A methionine midway along a β-strand sits at the center of this site on the target, a bacterial DUF3168 domain-containing protein. The binder is an 85-residue minibinder. All structures and binding effects described here are computed, and nothing has been measured.

Target sequence: MSTTLAIADAVVASLNAGGFDPPLGAVRRYQPTFELADLAALRVSVVPRSLEMTNATRATGYFDCAIDIGVQKKLDGDAEIDGLVSLVERIADHLRQKRLPTASEAAFVSIANEPVVALEHLDQHRAFTSILTVTYRVRR

Starting binder: HNPDAIAQVIVKARGDGADVRIRAPFAADDPEAIEEAEDMLREAARFMKDIGARGYDLVLEAEKYPETKEQVANMFRRIVAEIYQ

This is the structural model for those sequences.
């Protein structure tokens, strides 16, 4: 199993142990795409995105592993949007500047939220979609 | 050989936005550098297999040694054949 997949699994474990209300039910996936019927409930996808190996000698190499976290829900009305944006911010705060308990060798590097709300999904499907990208560094 | 020969290898998954980027010195006459390059290429191939990539595109930038590009490409094809079996 690749380093990036191991980190994605550790992100899943961290999110599911994070004490969120409602529980996130985070699942590792290879694509964040769901059928619209599946989005009736909140869906949190953890997707391995990229690996960067830099200065990779035995003494100085780093793996930078980028993981996407997709937060999606079909909207019953526009009133839900502010709450979902706040949930995404709480997810980012939960991960920010912390180690992953089940992958303690990985150090937090950065997290970005782009898009904060995917307007195409909102317009075309009445679905909230927000993407966080978190990067962890492993010394290798 | 020369340690100032920096190569960048990008392995892009076909049909997916995923990639692997490698920045390392490549020296065809240095057995330790070759072994380290092979190890990084194996990790890249393992990542591609694990995400279910159906194929890959290889982008190679080797500033001084065009033959290094062919050597890296051949090495990666062999590794992919071994891992995808």
């Amino acid at each position: 199993m690749s380093t990036t997949l191991a980190i994605a699994d550790a992100v899943v474990a961290s999110l599911n142990a994070g004490g969120f209300d409602p529980p996130l039910g985070a699942v590792r996936r290879y694509q964040p795409t769901f059928e619209l019927a599946d989005l009736a409930a909140l869906r949190v996808s953890v997707v391995p995105r990229s690996l960067e190996m830099t200065n990779a000698t035995r003494a100085t190499g780093y793996f930078d592993c980028a993981i996407d976290i997709g937060v999606q829900k079909k909207l019953d009305g526009d009133a839900e949007i502010d709450g979902l944006v706040s949930l995404v911010e709480r997810i980012a705060d939960h991960l920010r500047q912390k180690r992953l308990p089940t992958a303690s060798e990985a150090a937090f590097v950065s997290i970005a939220n782009e898009p904060v709300v995917a307007l195409e999904h909102l317009d075309q499907h009445r679905a909230f979609t927000s993407i966080l990208t978190v990067t962890y560094r492993v010394r290798r | 050989h020369n340690p100032d020969a920096i190569a960048q290898v990008i392995v892009k998954a076909r049909g997916d936005g995923a990639d692997v980027r490698i920045r390392a010195p490549f020296a065809a006459d240095d057995p330790e550098a070759i072994e380290e390059a092979e190890d990084m290429l194996r990790e890249a191939a393992r990542f591609m297999k694990d995400i279910g990539a159906r194929g890959y595109d290889l982008v190679l930038e080797a500033e001084k040694y065009p033959e290094t590009k062919e050597q890296v490409a051949n090495m990666f094809r062999r590794i992919v054949a071994e891992i995808y079996q």

In the starting model, the binder's second strand pairs with the backbone of target Leu51, Met53 and Asn55. The binder's first helix also covers Met53 and reaches the target's N-terminus and Tyr30. Each variant is made from the best design so far, the incumbent, and compared with it.

Val20Pro ranks lower. The valine, on the binder's second strand, rests against target Leu51, whereas the variant cannot be placed reliably. Proline lacks a backbone NH and fits strands poorly, so it probably distorts the pairing edge.

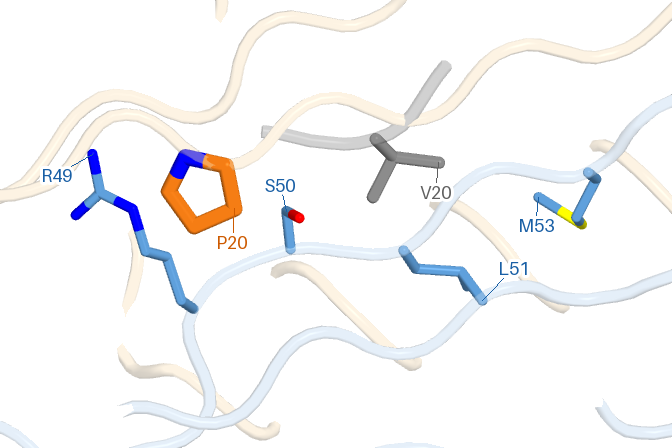
Val20Pro laid onto the earlier pose near target Leu51 and Met53, with the old side chain gray, the new one orange and target residues blue. Each close-up shows one of several predicted models, with close polar atoms joined by dashes; the text goes by what most predictions agree on, which may be fewer bonds.

Ile22Asn is predicted to be strongly deleterious. Binder Ile22 lies against target Met53, and with asparagine no convincing complex emerges. A polar amide is presumably a poor partner for the greasy methionine.

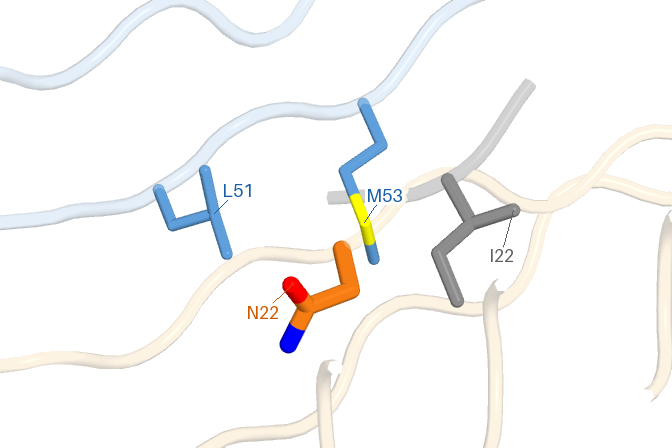
Ile22Asn with target Leu51 and Met53.

Arg21Gly underperforms in silico. The arginine's backbone hydrogen-bonds to target Leu51 and Met53, and the residue also touches Glu52. The variant's placement is uncertain. Glycine could make the same backbone bonds, but its flexibility likely loosens the strand.

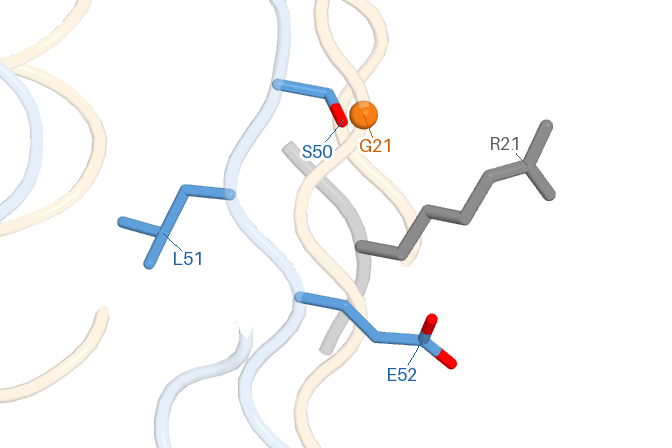
Arg21Gly laid onto the earlier pose, with target Ser50, Leu51 and Glu52.

Arg14Ala ranks far higher and becomes the incumbent. Neither side chain at this first-strand position has a steady target contact, but the binder shifts. Its Asp19, Val20 and Arg21 lose their contacts with target Leu51. Binder Ala7 and Val9 now pair with the backbone of target Asn55 and Met53, respectively, while binder Gln8 hydrogen-bonds to target Glu52. In effect, the first strand takes over the pairing, though the contacts do not reveal why alanine prompts this.

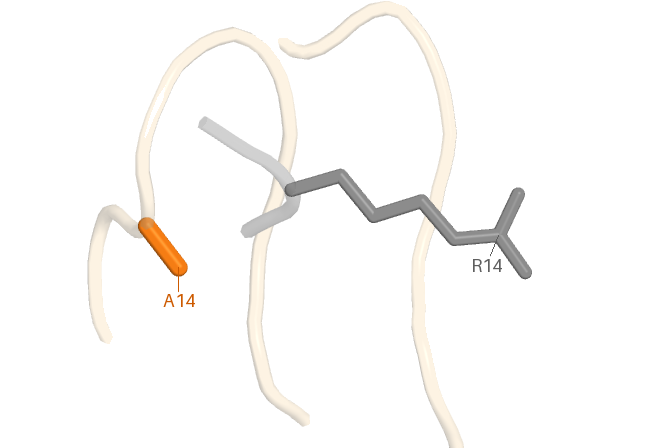
Arg14Ala, with the old binder laid onto the new pose and no target residue near enough to draw.

Asn2Trp with Ile51Trp is far inferior by the score. In the binder's N-terminal loop, position 2 trades a glancing contact with target Arg58 for equally faint ones with Thr54 and Tyr62. On the helix, position 51 moves from target Pro48 to Tyr30, and binder Arg46 and Phe47 lose contact with target Ser2 and Leu51, respectively. A bulky indole may displace the helix, but neither mutation is tested alone.

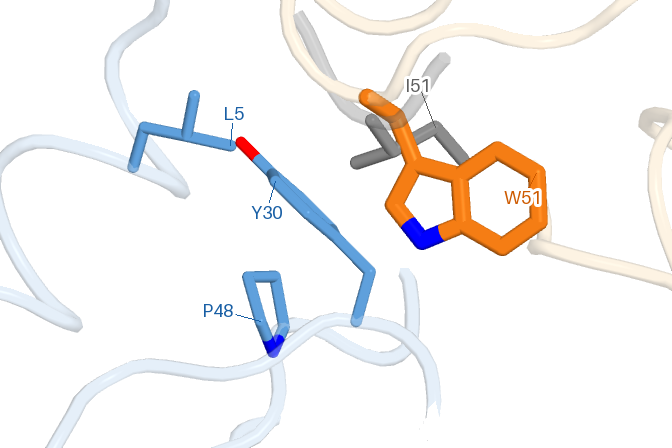
Ile51Trp with target Leu5, Tyr30 and Pro48.

Pro3His is predicted to be neutral. The loop proline has no lasting target contact, while histidine makes a backbone hydrogen bond to target Arg58. A bond from a presumably mobile terminus may be worth little, and the mutation is not kept.

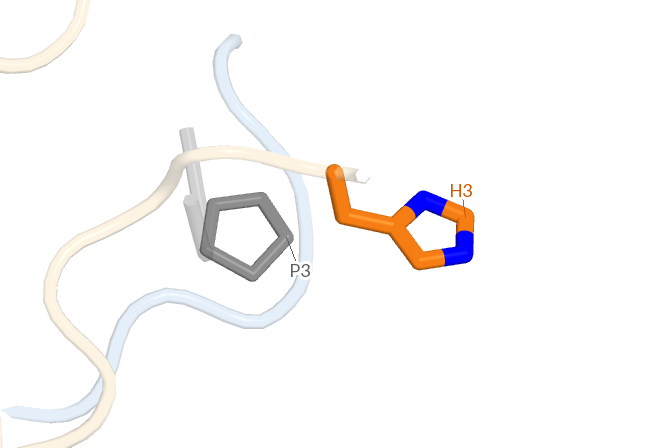
Pro3His, with the old binder laid onto the new pose and no target residue in range.

Met40Phe is predicted to bind much more weakly. The binder's helical methionine nestles against target Met53 and Asn55, and the variant has no dependable pose. Both side chains are hydrophobic, so shape is the likely problem: a rigid ring cannot bend to fit as methionine can.

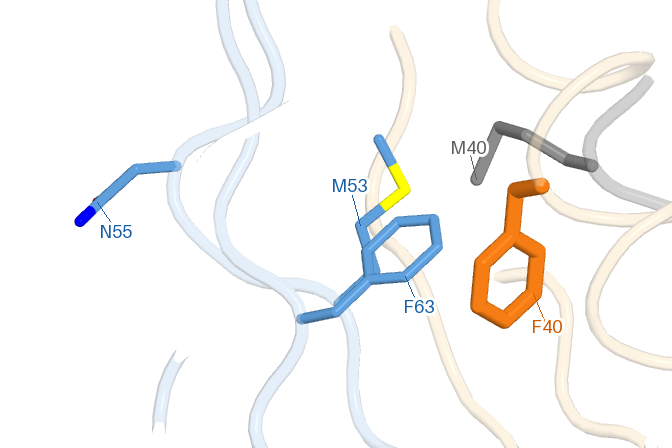
Met40Phe with target Met53, Asn55 and Phe63.

Pro3Ser with Asp50Glu ranks about level, so the incumbent stays. Neither residue at position 3 engages the target steadily. On the helix, Asp50 touches target Met1 and Leu5 and hydrogen-bonds to Ser2. Glutamate keeps these and adds hydrogen bonds with target Met1 and Tyr30, to no evident benefit. Either carboxylate seems to suit the target's N-terminus.

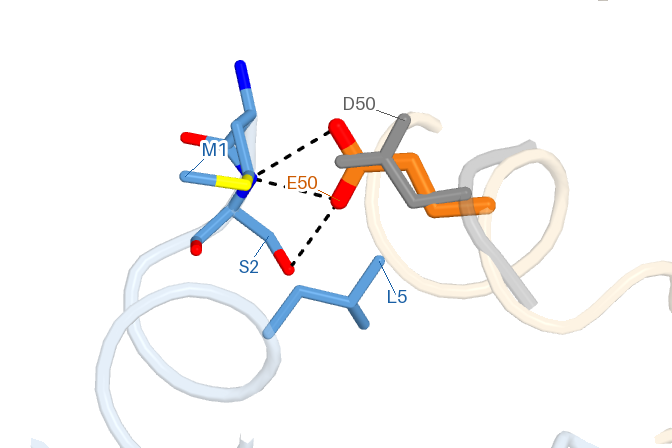
Asp50Glu with target Met1, Ser2 and Leu5.

His1Arg makes no real difference by the score and is dropped. Histidine only grazes target Arg58, and arginine finds no steady partner, consistent with a terminus that contributes little.

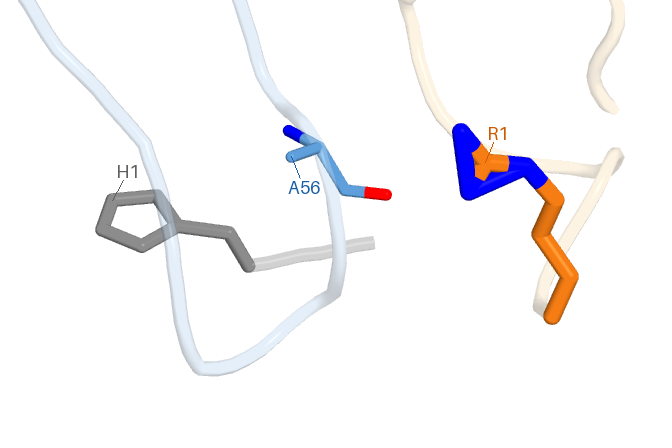
His1Arg near target Ala56, with the old binder laid onto the new pose.

Ala7Ile outperforms the incumbent in silico and replaces it. Just ahead of the binder's first strand, alanine pairs with target Asn55 through its backbone. Isoleucine retains that pairing, adds another backbone hydrogen bond and leans against the asparagine. Elsewhere, binder Met40 gains target Thr54, while binder Phe47 loses target Ser2 and Leu5. The β-branched side chain may help by both adding surface and favoring an extended backbone.

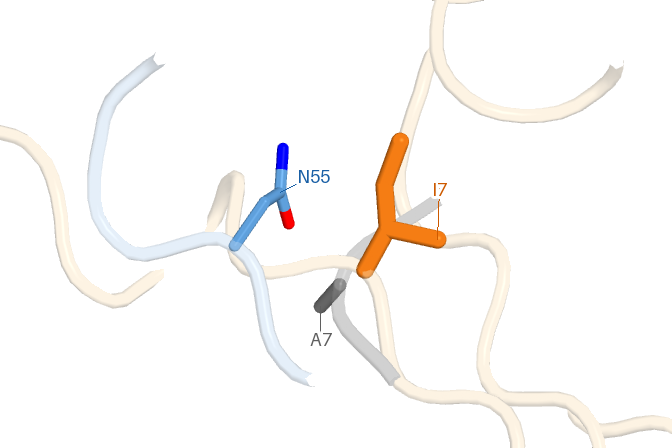
Ala7Ile with target Asn55.

Asp39Arg is neutral in silico and is not adopted. Neither residue at this helix position holds a target contact, so the charge reversal appears to have nothing to act on.

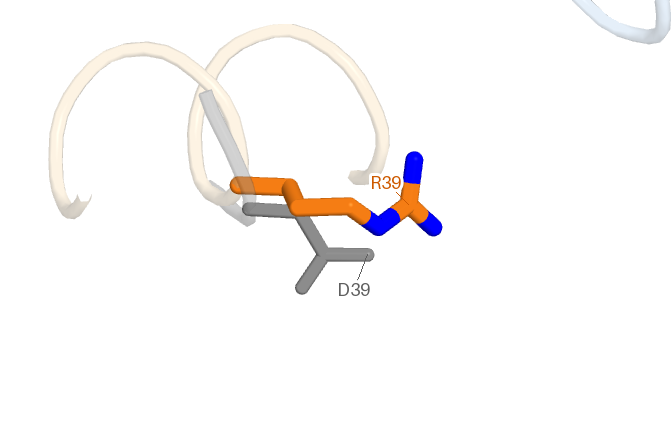
Asp39Arg, with no target residue close enough to show.

Ala44Met is predicted to be deleterious. The helical alanine brushes target Leu51 and Met53, and methionine only brushes Met53. The extra length buys no packing and may crowd the binder's helix against its own sheet, although the contacts do not establish that.

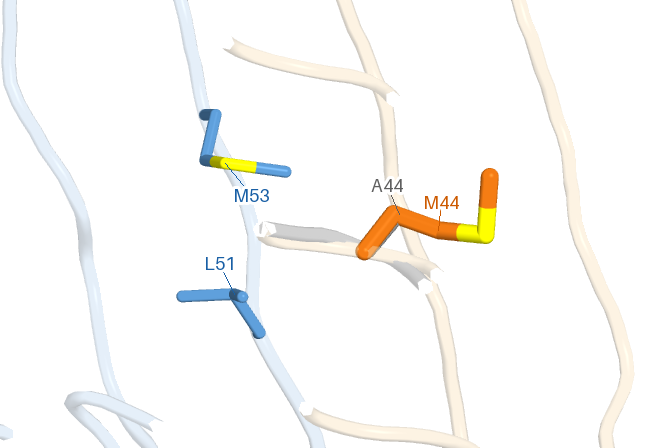
Ala44Met with target Leu51 and Met53.

Phe47Glu ranks far lower. The ring extends from the binder's helix onto target Thr4, Ser50 and Leu51. Glutamate still touches Leu51 and hydrogen-bonds to target Ser2 and Thr4, but binder Glu43 loses its bonds to target Thr3, as does binder Gln8 to target Glu52. The new bonds probably cannot repay the cost of putting a charge where the ring was packed.

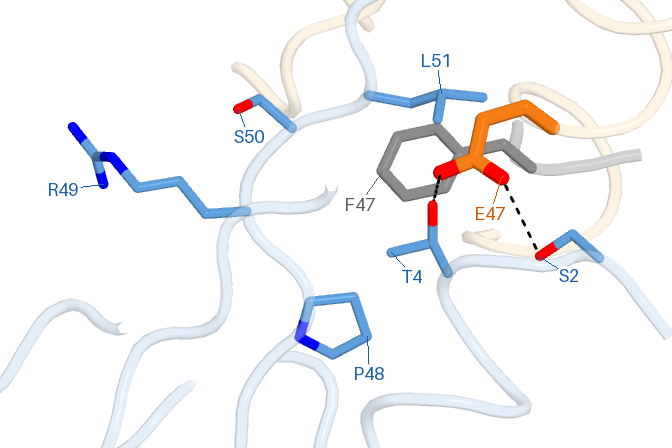
Phe47Glu with target Ser2, Thr4, Ser50 and Leu51.

Glu36Leu with Asp39Arg is predicted to bind more tightly, and both mutations carry forward. Binder Glu36 hydrogen-bonds to target Asn55, whereas leucine settles on Ala59 and Thr60 in the adjoining target loop. Binder Arg39 now donates hydrogen bonds to the backbone of target Ala59 and Arg140. Binder Met40 exchanges target Asn55 for Phe63, and binder Ile7 swaps its backbone pairing with Asn55 for a bond to target Thr54. Since Asp39Arg alone is neutral, the gain appears to need the leucine, which may act by itself or bring the loop within the arginine's reach.

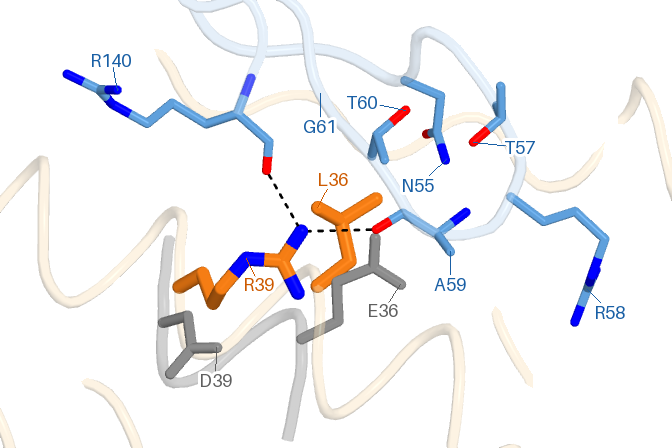
Glu36Leu and Asp39Arg with target Asn55, Ala59, Thr60 and Arg140.

Asn2Leu leaves the ranking essentially unchanged and is not retained. Polar or hydrophobic, this binder loop residue makes no persistent contact with the target.

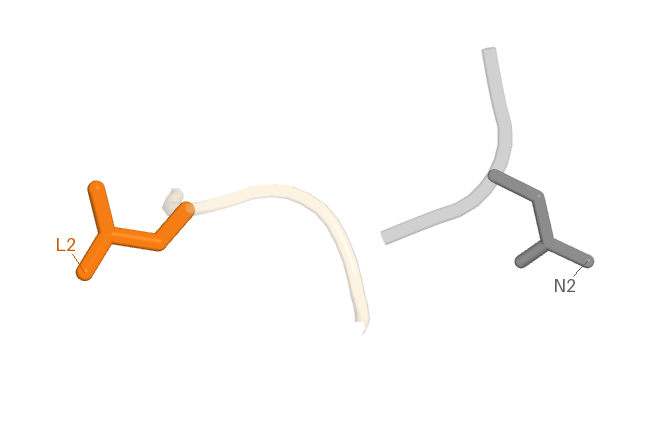
Asn2Leu, with the old binder laid onto the new pose and no target residue nearby.

Arg46Leu is comparable by the score, so arginine stays. Both residues reach from the helix to target Ser2, suggesting that this contact needs only aliphatic carbons and no positive charge.

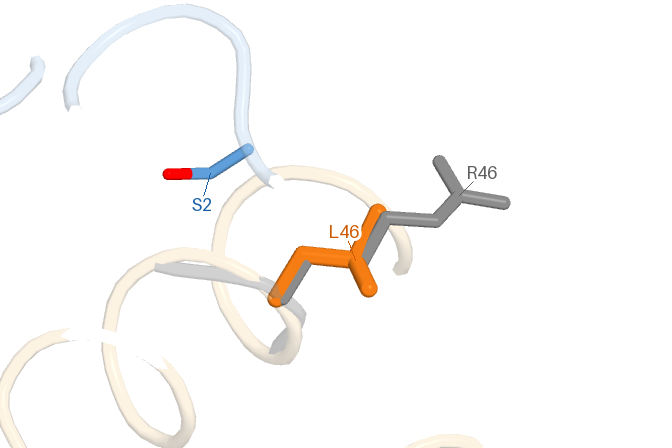
Arg46Leu with target Ser2.

Phe47Tyr is predicted to bind about as tightly as the incumbent, which stands. Phenylalanine contacts target Thr4, Arg49, Ser50 and Leu51. Tyrosine lies on target Thr4 and Pro48 and hydrogen-bonds to the backbone of Pro48 and Arg49, apparently an even trade of packing for polar contacts.

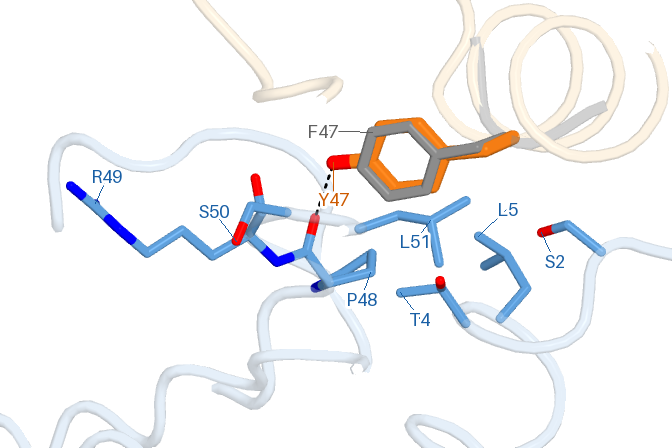
Phe47Tyr with target Thr4, Pro48, Arg49 and Leu51.

The best design overall carries Ala7Ile, Arg14Ala, Glu36Leu and Asp39Arg. It ranks far higher than the start, and its interface is predicted with confidence.

Final binder: HNPDAIIQVIVKAAGDGADVRIRAPFAADDPEAIELAERMLREAARFMKDIGARGYDLVLEAEKYPETKEQVANMFRRIVAEIYQ

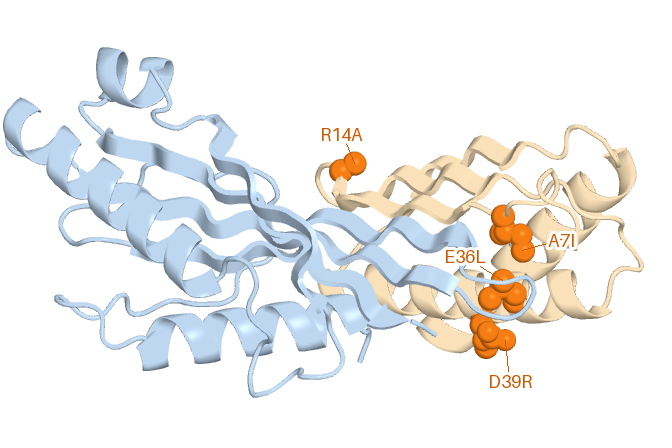
The final complex, with the target pale blue, the binder pale orange and side chains that differ from the start as orange spheres.

For this target, the predictions favor a binder strand running along target Arg49 to Asn55. Binder Val9, Val11 and Ala13 pair with target Met53, Leu51 and Arg49, respectively, and isoleucine is preferred to alanine at position 7. Pairing through this strand appears once position 14 is alanine, even though that residue has no steady target contact.

They also favor a helix alongside, with a flexible hydrophobic residue at binder position 40 against target Met53 and Phe63, a small one at 44 and an aromatic ring at 47. Carboxylates at binder positions 43 and 50 hydrogen-bond to target Thr3 and Ser2. At the other end, binder Leu36 and Arg39 together engage the target loop around Ala59, while binder Asp30 and Glu32 form salt bridges with target Arg58.

The predictions disfavor proline or glycine in a pairing strand, asparagine in place of a hydrophobic partner for target Met53, and, on the binder's helix, a ring at 40, added bulk at 44 or a negative charge at 47. Tryptophans at binder positions 2 and 51 are disfavored as a pair, and the other mutations tried in the binder's first three residues offer no predicted gain.